The target is an Lrp/AsnC ligand binding domain-containing protein from Nitrososphaerota.

Target sequence, possibly a single domain of the protein: MNKAFVLLNVKSGYEDSIKDALKKIRGVTISHAIYGKYDFMITMESSTQDELKIDIFALRKMTGVTSTLSMIVIE

Starting minibinder sequence: DNRLDGMTPEELQERARELAELLRPIGALVVRMLVSPNVRILSVEVRLLAIPTAKHYVFRVRVRYRNFDRGGRLEERVFPVHVYEN

Predicted starting complex, target first:
């Protein structure tokens, strides 16, 4: 099982819509812990690294997401 | 030319240092999630392995900890982390 941790910054006013969209993605857990200059950390799981990368790319394209930092942990 | 995607080696090294600091609490979190919340983190070592592109960094994270579910046994987890910036 492959895990990713994604730090997100969001444009002001988009926090709720982004949280709602994130709740619809399989295997996503939202954390409100603050890491550096980021608003959110999310945890993602998938059976392959390629699936994780696709899911992370989709996160980057969500309206209101201004930056991402993804960390893919290889087991 | 020693630039990678418009960044100098010095800029890449500084960014790598910043990313390594962000990874320290992530390494501890990974151990608490995958092993046990009942651990004492002793050290988190983050070593840069490669910078394939200016937006992609590869690190090795080594976490040493005591596991109180296992009598305070000294344990270690080592894993690579691929960091991508947007």

All structures and outcomes described here come from computational prediction, and none rests on a measured affinity.

The first variant carries Leu23→Tyr in the binder's first helix and is predicted to bind far worse than the starting design. Leu23 rests against the target's Met71, whereas the tyrosine variant cannot be placed on the target with any confidence. A rigid ring tipped with a hydroxyl may be too bulky or too polar for this hydrophobic spot. The starting design remains the current lead.

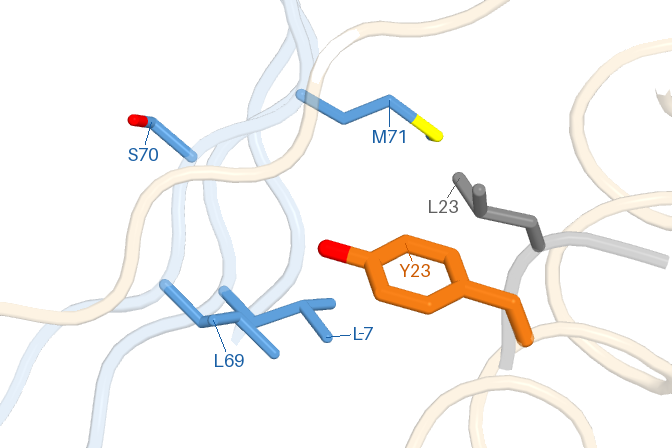
Leu23→Tyr is shown near the target's Leu7, Leu69, Ser70 and Met71, with the old side chain in gray, the new one in orange and target residues in blue. In every panel, a dashed line is a polar contact in that particular model; the description keeps to bonds found in a majority of the models.

Combining Val30→Ala in the first helix with Pro80→Tyr in the third strand leaves predicted affinity about the same. Alanine keeps the valine's contact with the target's Phe5 but no longer reaches Val73. Tyrosine, like the proline, lies against the target's Ile74 and shares a backbone hydrogen bond with it. Both positions appear to have some latitude, although opposing effects could cancel, and neither substitution is kept.

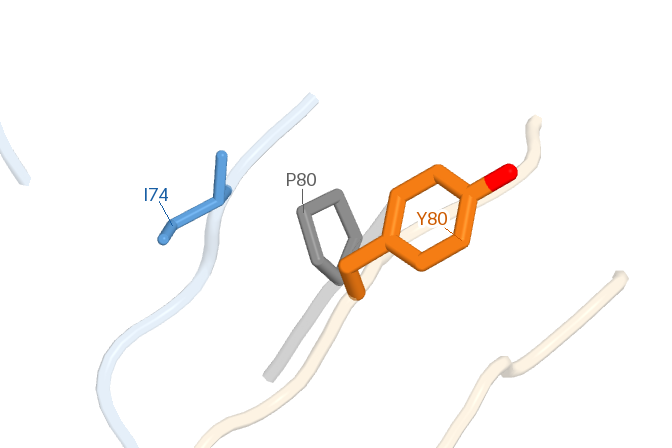
Pro80→Tyr is shown beside the target's Ile74.

Glu21→Ala in the first helix and Pro52→Val in the first strand are together predicted to be tolerated, with little change in binding. Neither position has a steady contact with the target before or after substitution. Elsewhere, the binder's Ile26 gains a contact with the target's Met41, to no evident benefit. The current lead is unchanged.

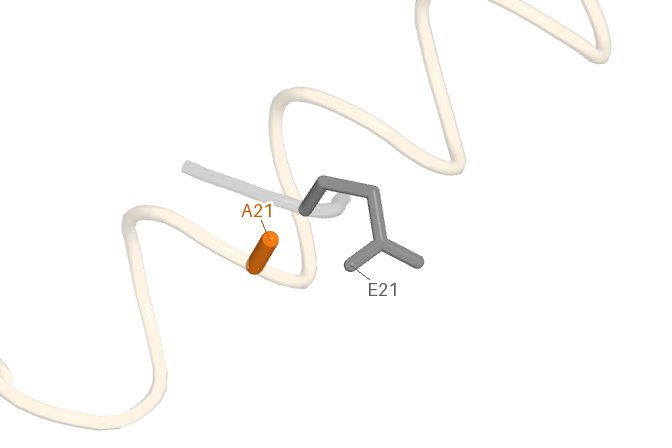
Glu21→Ala is shown, with no target residue close enough to be drawn.

When Leu23→Tyr is paired with Asn86→His, predicted affinity falls steeply. In the current lead, the terminal Asn86 lies against the target's Arg60 and forms a backbone hydrogen bond with Thr68, but the variant yields no reliable bound structure in which to follow these contacts. Tyr23 alone has a similar effect, so little can be learned about the histidine. Both substitutions are dropped.

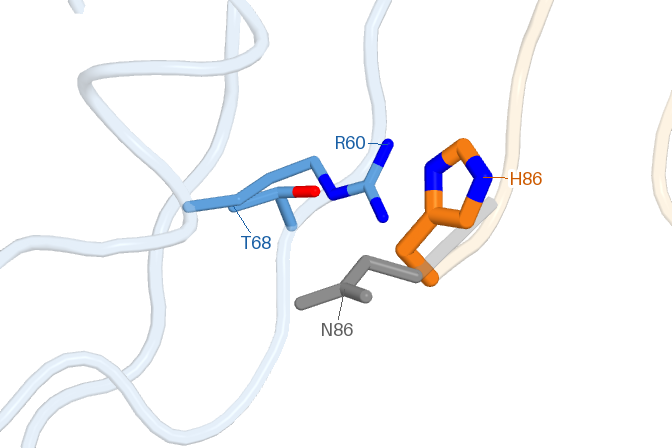
Asn86→His is shown with the target's Arg60 and Thr68.

Ile26→Val and Leu29→Met, both in the first helix, make no appreciable difference to predicted binding. The shorter valine still meets the target's Phe5 and Met71 but loses Tyr35, while methionine reproduces the leucine's contacts with Phe5 and Met41. This nonpolar patch seems to accept modest changes of shape as long as it stays covered by hydrophobic side chains. The pair is not adopted.

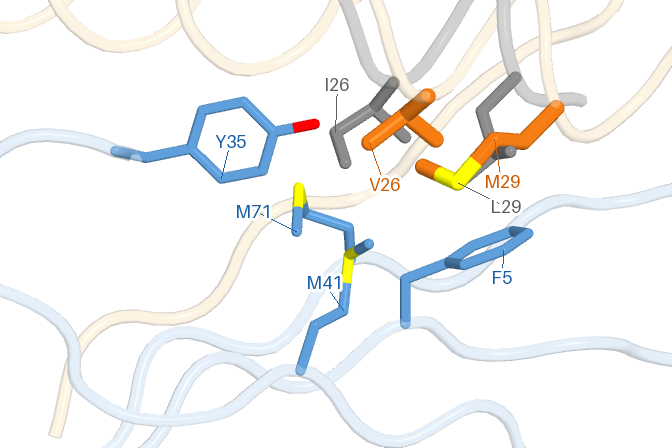
Ile26→Val and Leu29→Met are shown among the target's Phe5, Tyr35, Met41 and Met71.

Ile26→Ala, on its own, is predicted to impair binding. The isoleucine spans the target's Phe5, Tyr35 and Met71, whereas alanine loses these contacts and only grazes Met41. Comparison with the valine variant suggests that Tyr35 can be given up, but that position 26 needs enough hydrophobic bulk to reach Phe5 and Met71. Isoleucine is retained.

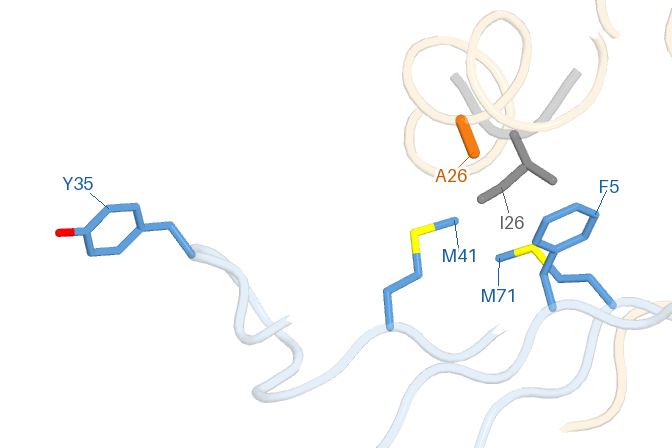
Ile26→Ala is shown with the target's Phe5, Tyr35, Met41 and Met71.

With Leu34→Lys in the first helix, predicted affinity rises. Both side chains lie against the target's Lys3, so the steady contacts at this stage do not explain the gain. Lysine can preserve a nonpolar contact through its methylene groups while adding a positive charge, which may suit a site that also has the target's acidic Glu75 nearby. This variant becomes the current lead.

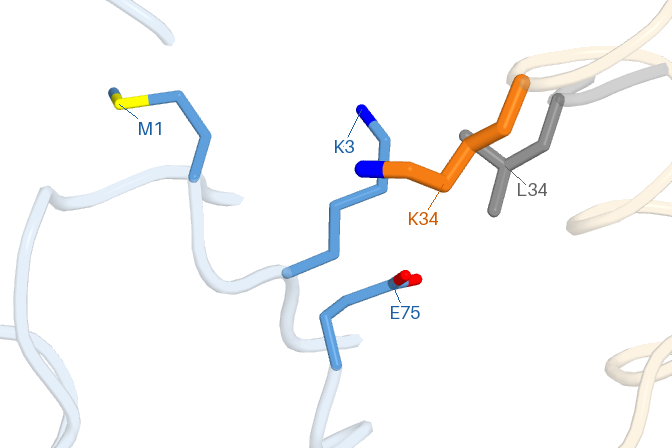
Leu34→Lys is shown near the target's Met1, Lys3 and Glu75.

Arg47→Thr, in the binder's first strand, is predicted to be neutral. Neither residue engages the target steadily, which is consistent with the loss of a long, charged side chain having so little effect. The current lead keeps Arg47.

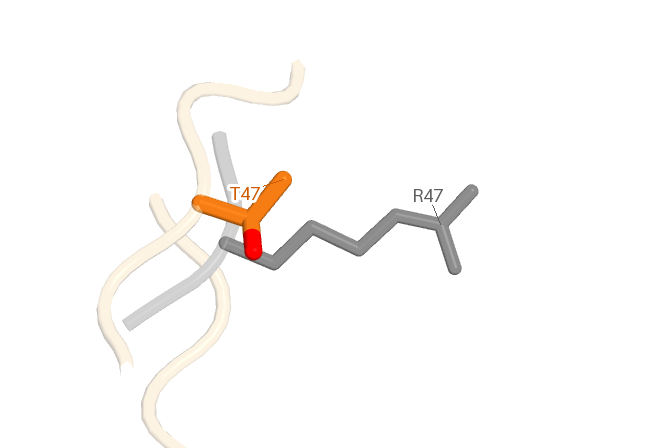
Arg47→Thr is shown, with no target residue within drawing range.

A variant with Arg77→Asn and His82→Trp, both in the third strand, is predicted to bind about as well as the current lead. Position 77 has no steady target contact in either form. Tryptophan preserves the histidine's backbone hydrogen bond with the target's Ile72 and its contact with Ile74, but the larger ring finds no new partner. Strand pairing relies on main-chain atoms, which may explain why this exchange is accommodated. Neither substitution is carried forward.

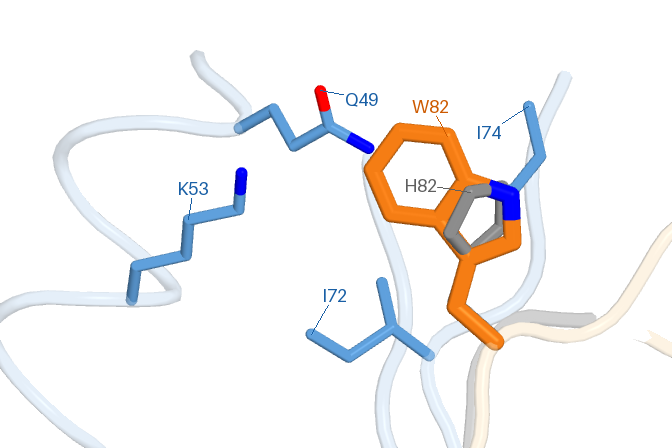
His82→Trp is shown with the target's Gln49, Lys53, Ile72 and Ile74.

Val83→Gln, in the same strand, is predicted to be damaging. Valine sits against the target's Leu69 and Met71, and glutamine keeps only Met71. The substitution replaces a β-branched hydrophobic residue, well suited to a strand, with a flexible polar one. The lost contact and the cost of placing an amide against nonpolar side chains are both plausible causes, and Val83 stays.

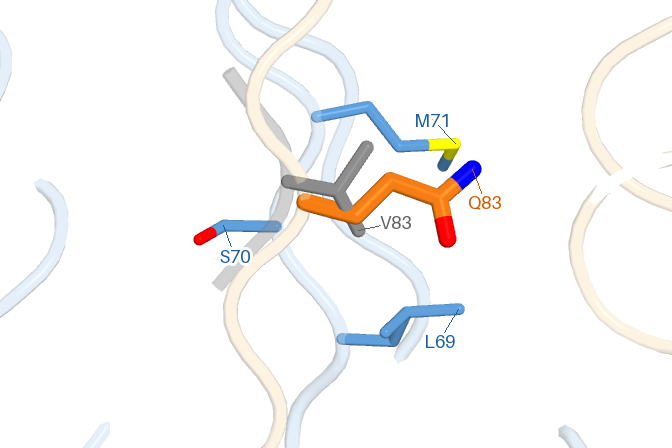
Val83→Gln is shown beside the target's Leu69, Ser70 and Met71.

Predicted affinity falls when Asn86→Ile is introduced at the binder's C-terminus. Asparagine contacts the target's Arg60 and makes a backbone hydrogen bond with Thr68, whereas isoleucine only brushes these residues and loses the bond. Although that bond belongs to the main chain, the side chain seems to influence whether it forms, perhaps because a branched hydrophobic group sits poorly in this polar setting. The substitution is discarded.

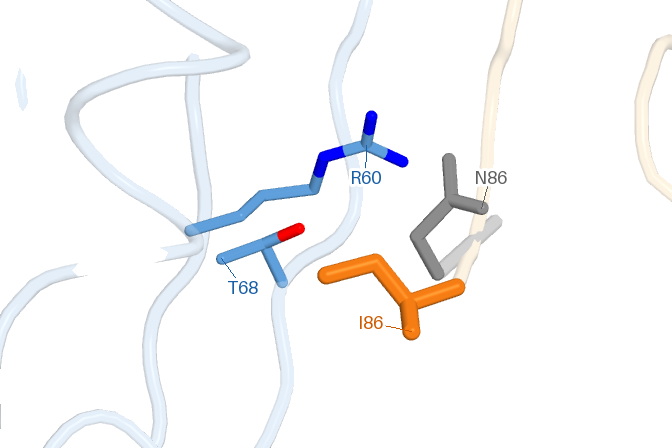
Asn86→Ile is shown near the target's Arg60 and Thr68.

The variant combining Leu22→Phe and Lys34→Tyr in the first helix is predicted to bind worse. Phenylalanine extends the leucine's contact with the target's Tyr35 to Tyr38 and Leu69. Tyrosine keeps the contact with Lys3, and also touches Glu75 and hydrogen bonds to it. The interface thus gains contacts, and they do not account for the decline. Crowding by the rings or loss of the lysine's charge could be responsible, but the two substitutions cannot be separated, and the current lead stands.

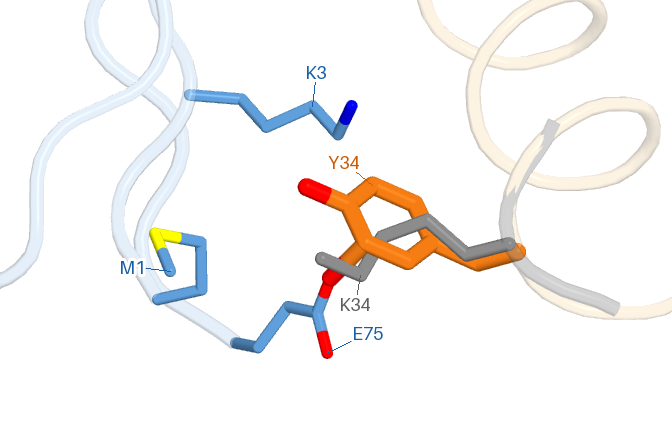
Lys34→Tyr is shown with the target's Met1, Lys3 and Glu75.

Asp5→Gly, in the N-terminal loop, together with Pro52→Val in the first strand, is predicted to improve binding. Neither position contacts the target steadily in either form. Elsewhere, the binder's Met33 gains a contact with the target's Thr43, and its Pro25 loses one with Tyr35. These shifts offer no clear explanation, and the effect may act indirectly through the binder's fold. Val52 appeared earlier in a neutral pair, but with another partner and on another background, so neither substitution can be credited alone. Both enter the current lead.

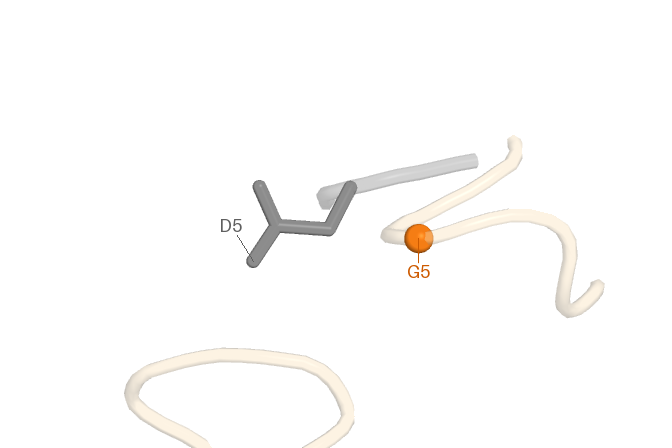
Asp5→Gly is shown, with no target residue near enough to appear.

Leu23→Phe with Asn86→Glu is predicted to bind much worse. Phenylalanine keeps the contact with the target's Met71 and adds Leu69. Glutamate preserves the terminal contacts with Arg60 and Thr68 and adds a backbone-mediated hydrogen bond to Arg60. The binder's Leu22 also reaches Leu69, but its Val83 loses that residue, its Met33 loses Thr43, and its Arg15 no longer hydrogen bonds to the target's Tyr38. Given the tyrosine result, an aromatic ring at position 23 may be displacing neighboring contacts, although the glutamate's share is unknown. Neither substitution is kept.

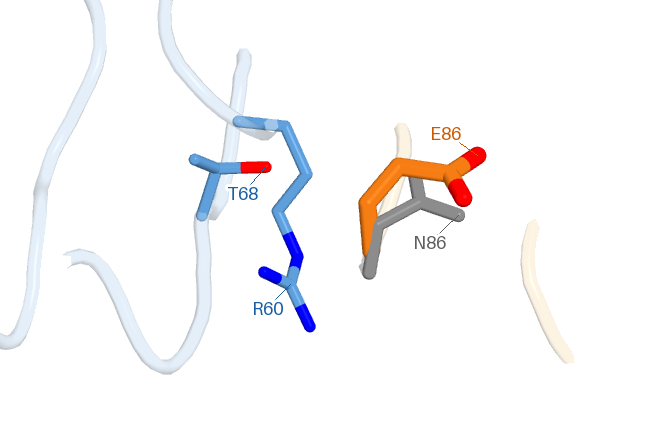
Asn86→Glu is shown beside the target's Arg60 and Thr68.

Leu29→Pro in the first helix and Phe79→Met in the third strand bring a large fall in predicted affinity. Proline still touches the target's Phe5 and methionine still touches Val73, but the binder's Met33 loses both Phe5 and Thr43. Proline lacks the backbone amide hydrogen used in helical bonding, so it may distort the following turn, where Met33 lies. The loss of the aromatic ring at position 79 could also contribute. The current lead is retained.

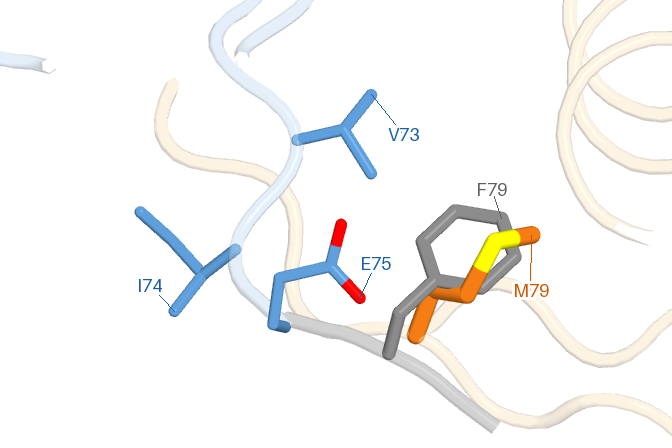
Phe79→Met is shown with the target's Val73, Ile74 and Glu75.

Pro80→Ser and Glu85→Asp, both in the third strand, are jointly predicted to be advantageous. Serine keeps the backbone hydrogen bond with the target's Ile74 while giving up the proline's packing against it, and aspartate stays against Leu69 as the glutamate did. Nearby, the binder's Arg77 gains a salt bridge with the target's Glu75. A less constrained strand might allow this ion pair to form, although neither substitution is tested alone. Both are incorporated into the current lead.

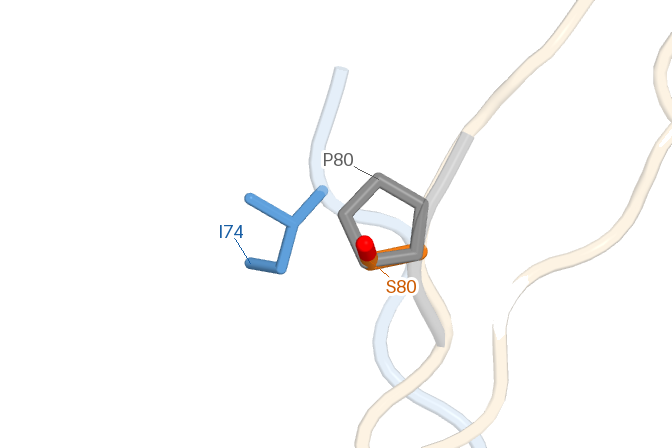
Pro80→Ser is shown beside the target's Ile74.

This variant is the best design overall and is predicted to bind far better than the starting design. It carries Asp5→Gly, Leu34→Lys, Pro52→Val, Pro80→Ser and Glu85→Asp. In its confidently modelled interface, Lys34 joins Arg77 in forming a salt bridge with the target's Glu75 and also hydrogen bonds to the backbone of the target's Met1.

Final minibinder sequence: DNRLGGMTPEELQERARELAELLRPIGALVVRMKVSPNVRILSVEVRLLAIVTAKHYVFRVRVRYRNFDRGGRLEERVFSVHVYDN

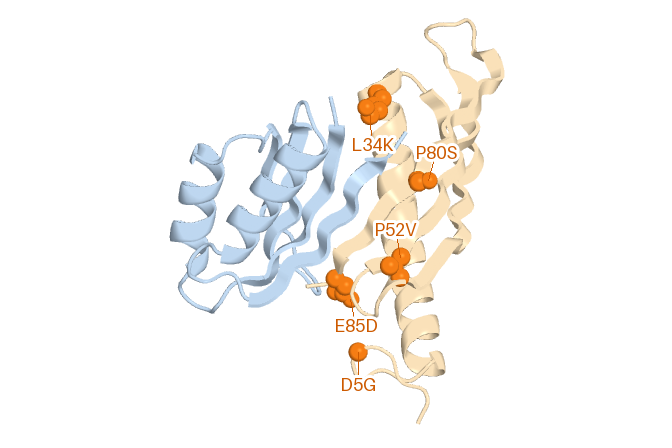
The whole final complex is shown with the target in pale blue, the binder in pale orange and the side chains that differ from the start as orange spheres.

For this target, the predictions favor a binder that pairs a strand with the edge of its sheet and lays a helix across the adjacent hydrophobic face. Binder positions 80, 82, 84 and 86 supply backbone hydrogen bonds to the target's Ile74, Ile72, Ser70 and Thr68. Side chains can vary at 80 and 82, while the polar asparagine is preferred to isoleucine at 86. The target's Phe5, Leu69, Met71 and Val73 call for nonpolar partners, provided by the binder's Leu19, Leu23, Ile26, Leu29, Val30, Met33, Phe79, Val81 and Val83. Of these, leucine at 23, at least a valine's bulk at 26 and a compact hydrophobic residue at 83 have the clearest support. At the rim, the models favor positive residues at 34 and 77 facing the target's Glu75. They argue against an aromatic ring at 23, alanine at 26, glutamine at 83 and, more tentatively, proline at 29, and they show that extra contacts from larger side chains need not raise predicted affinity.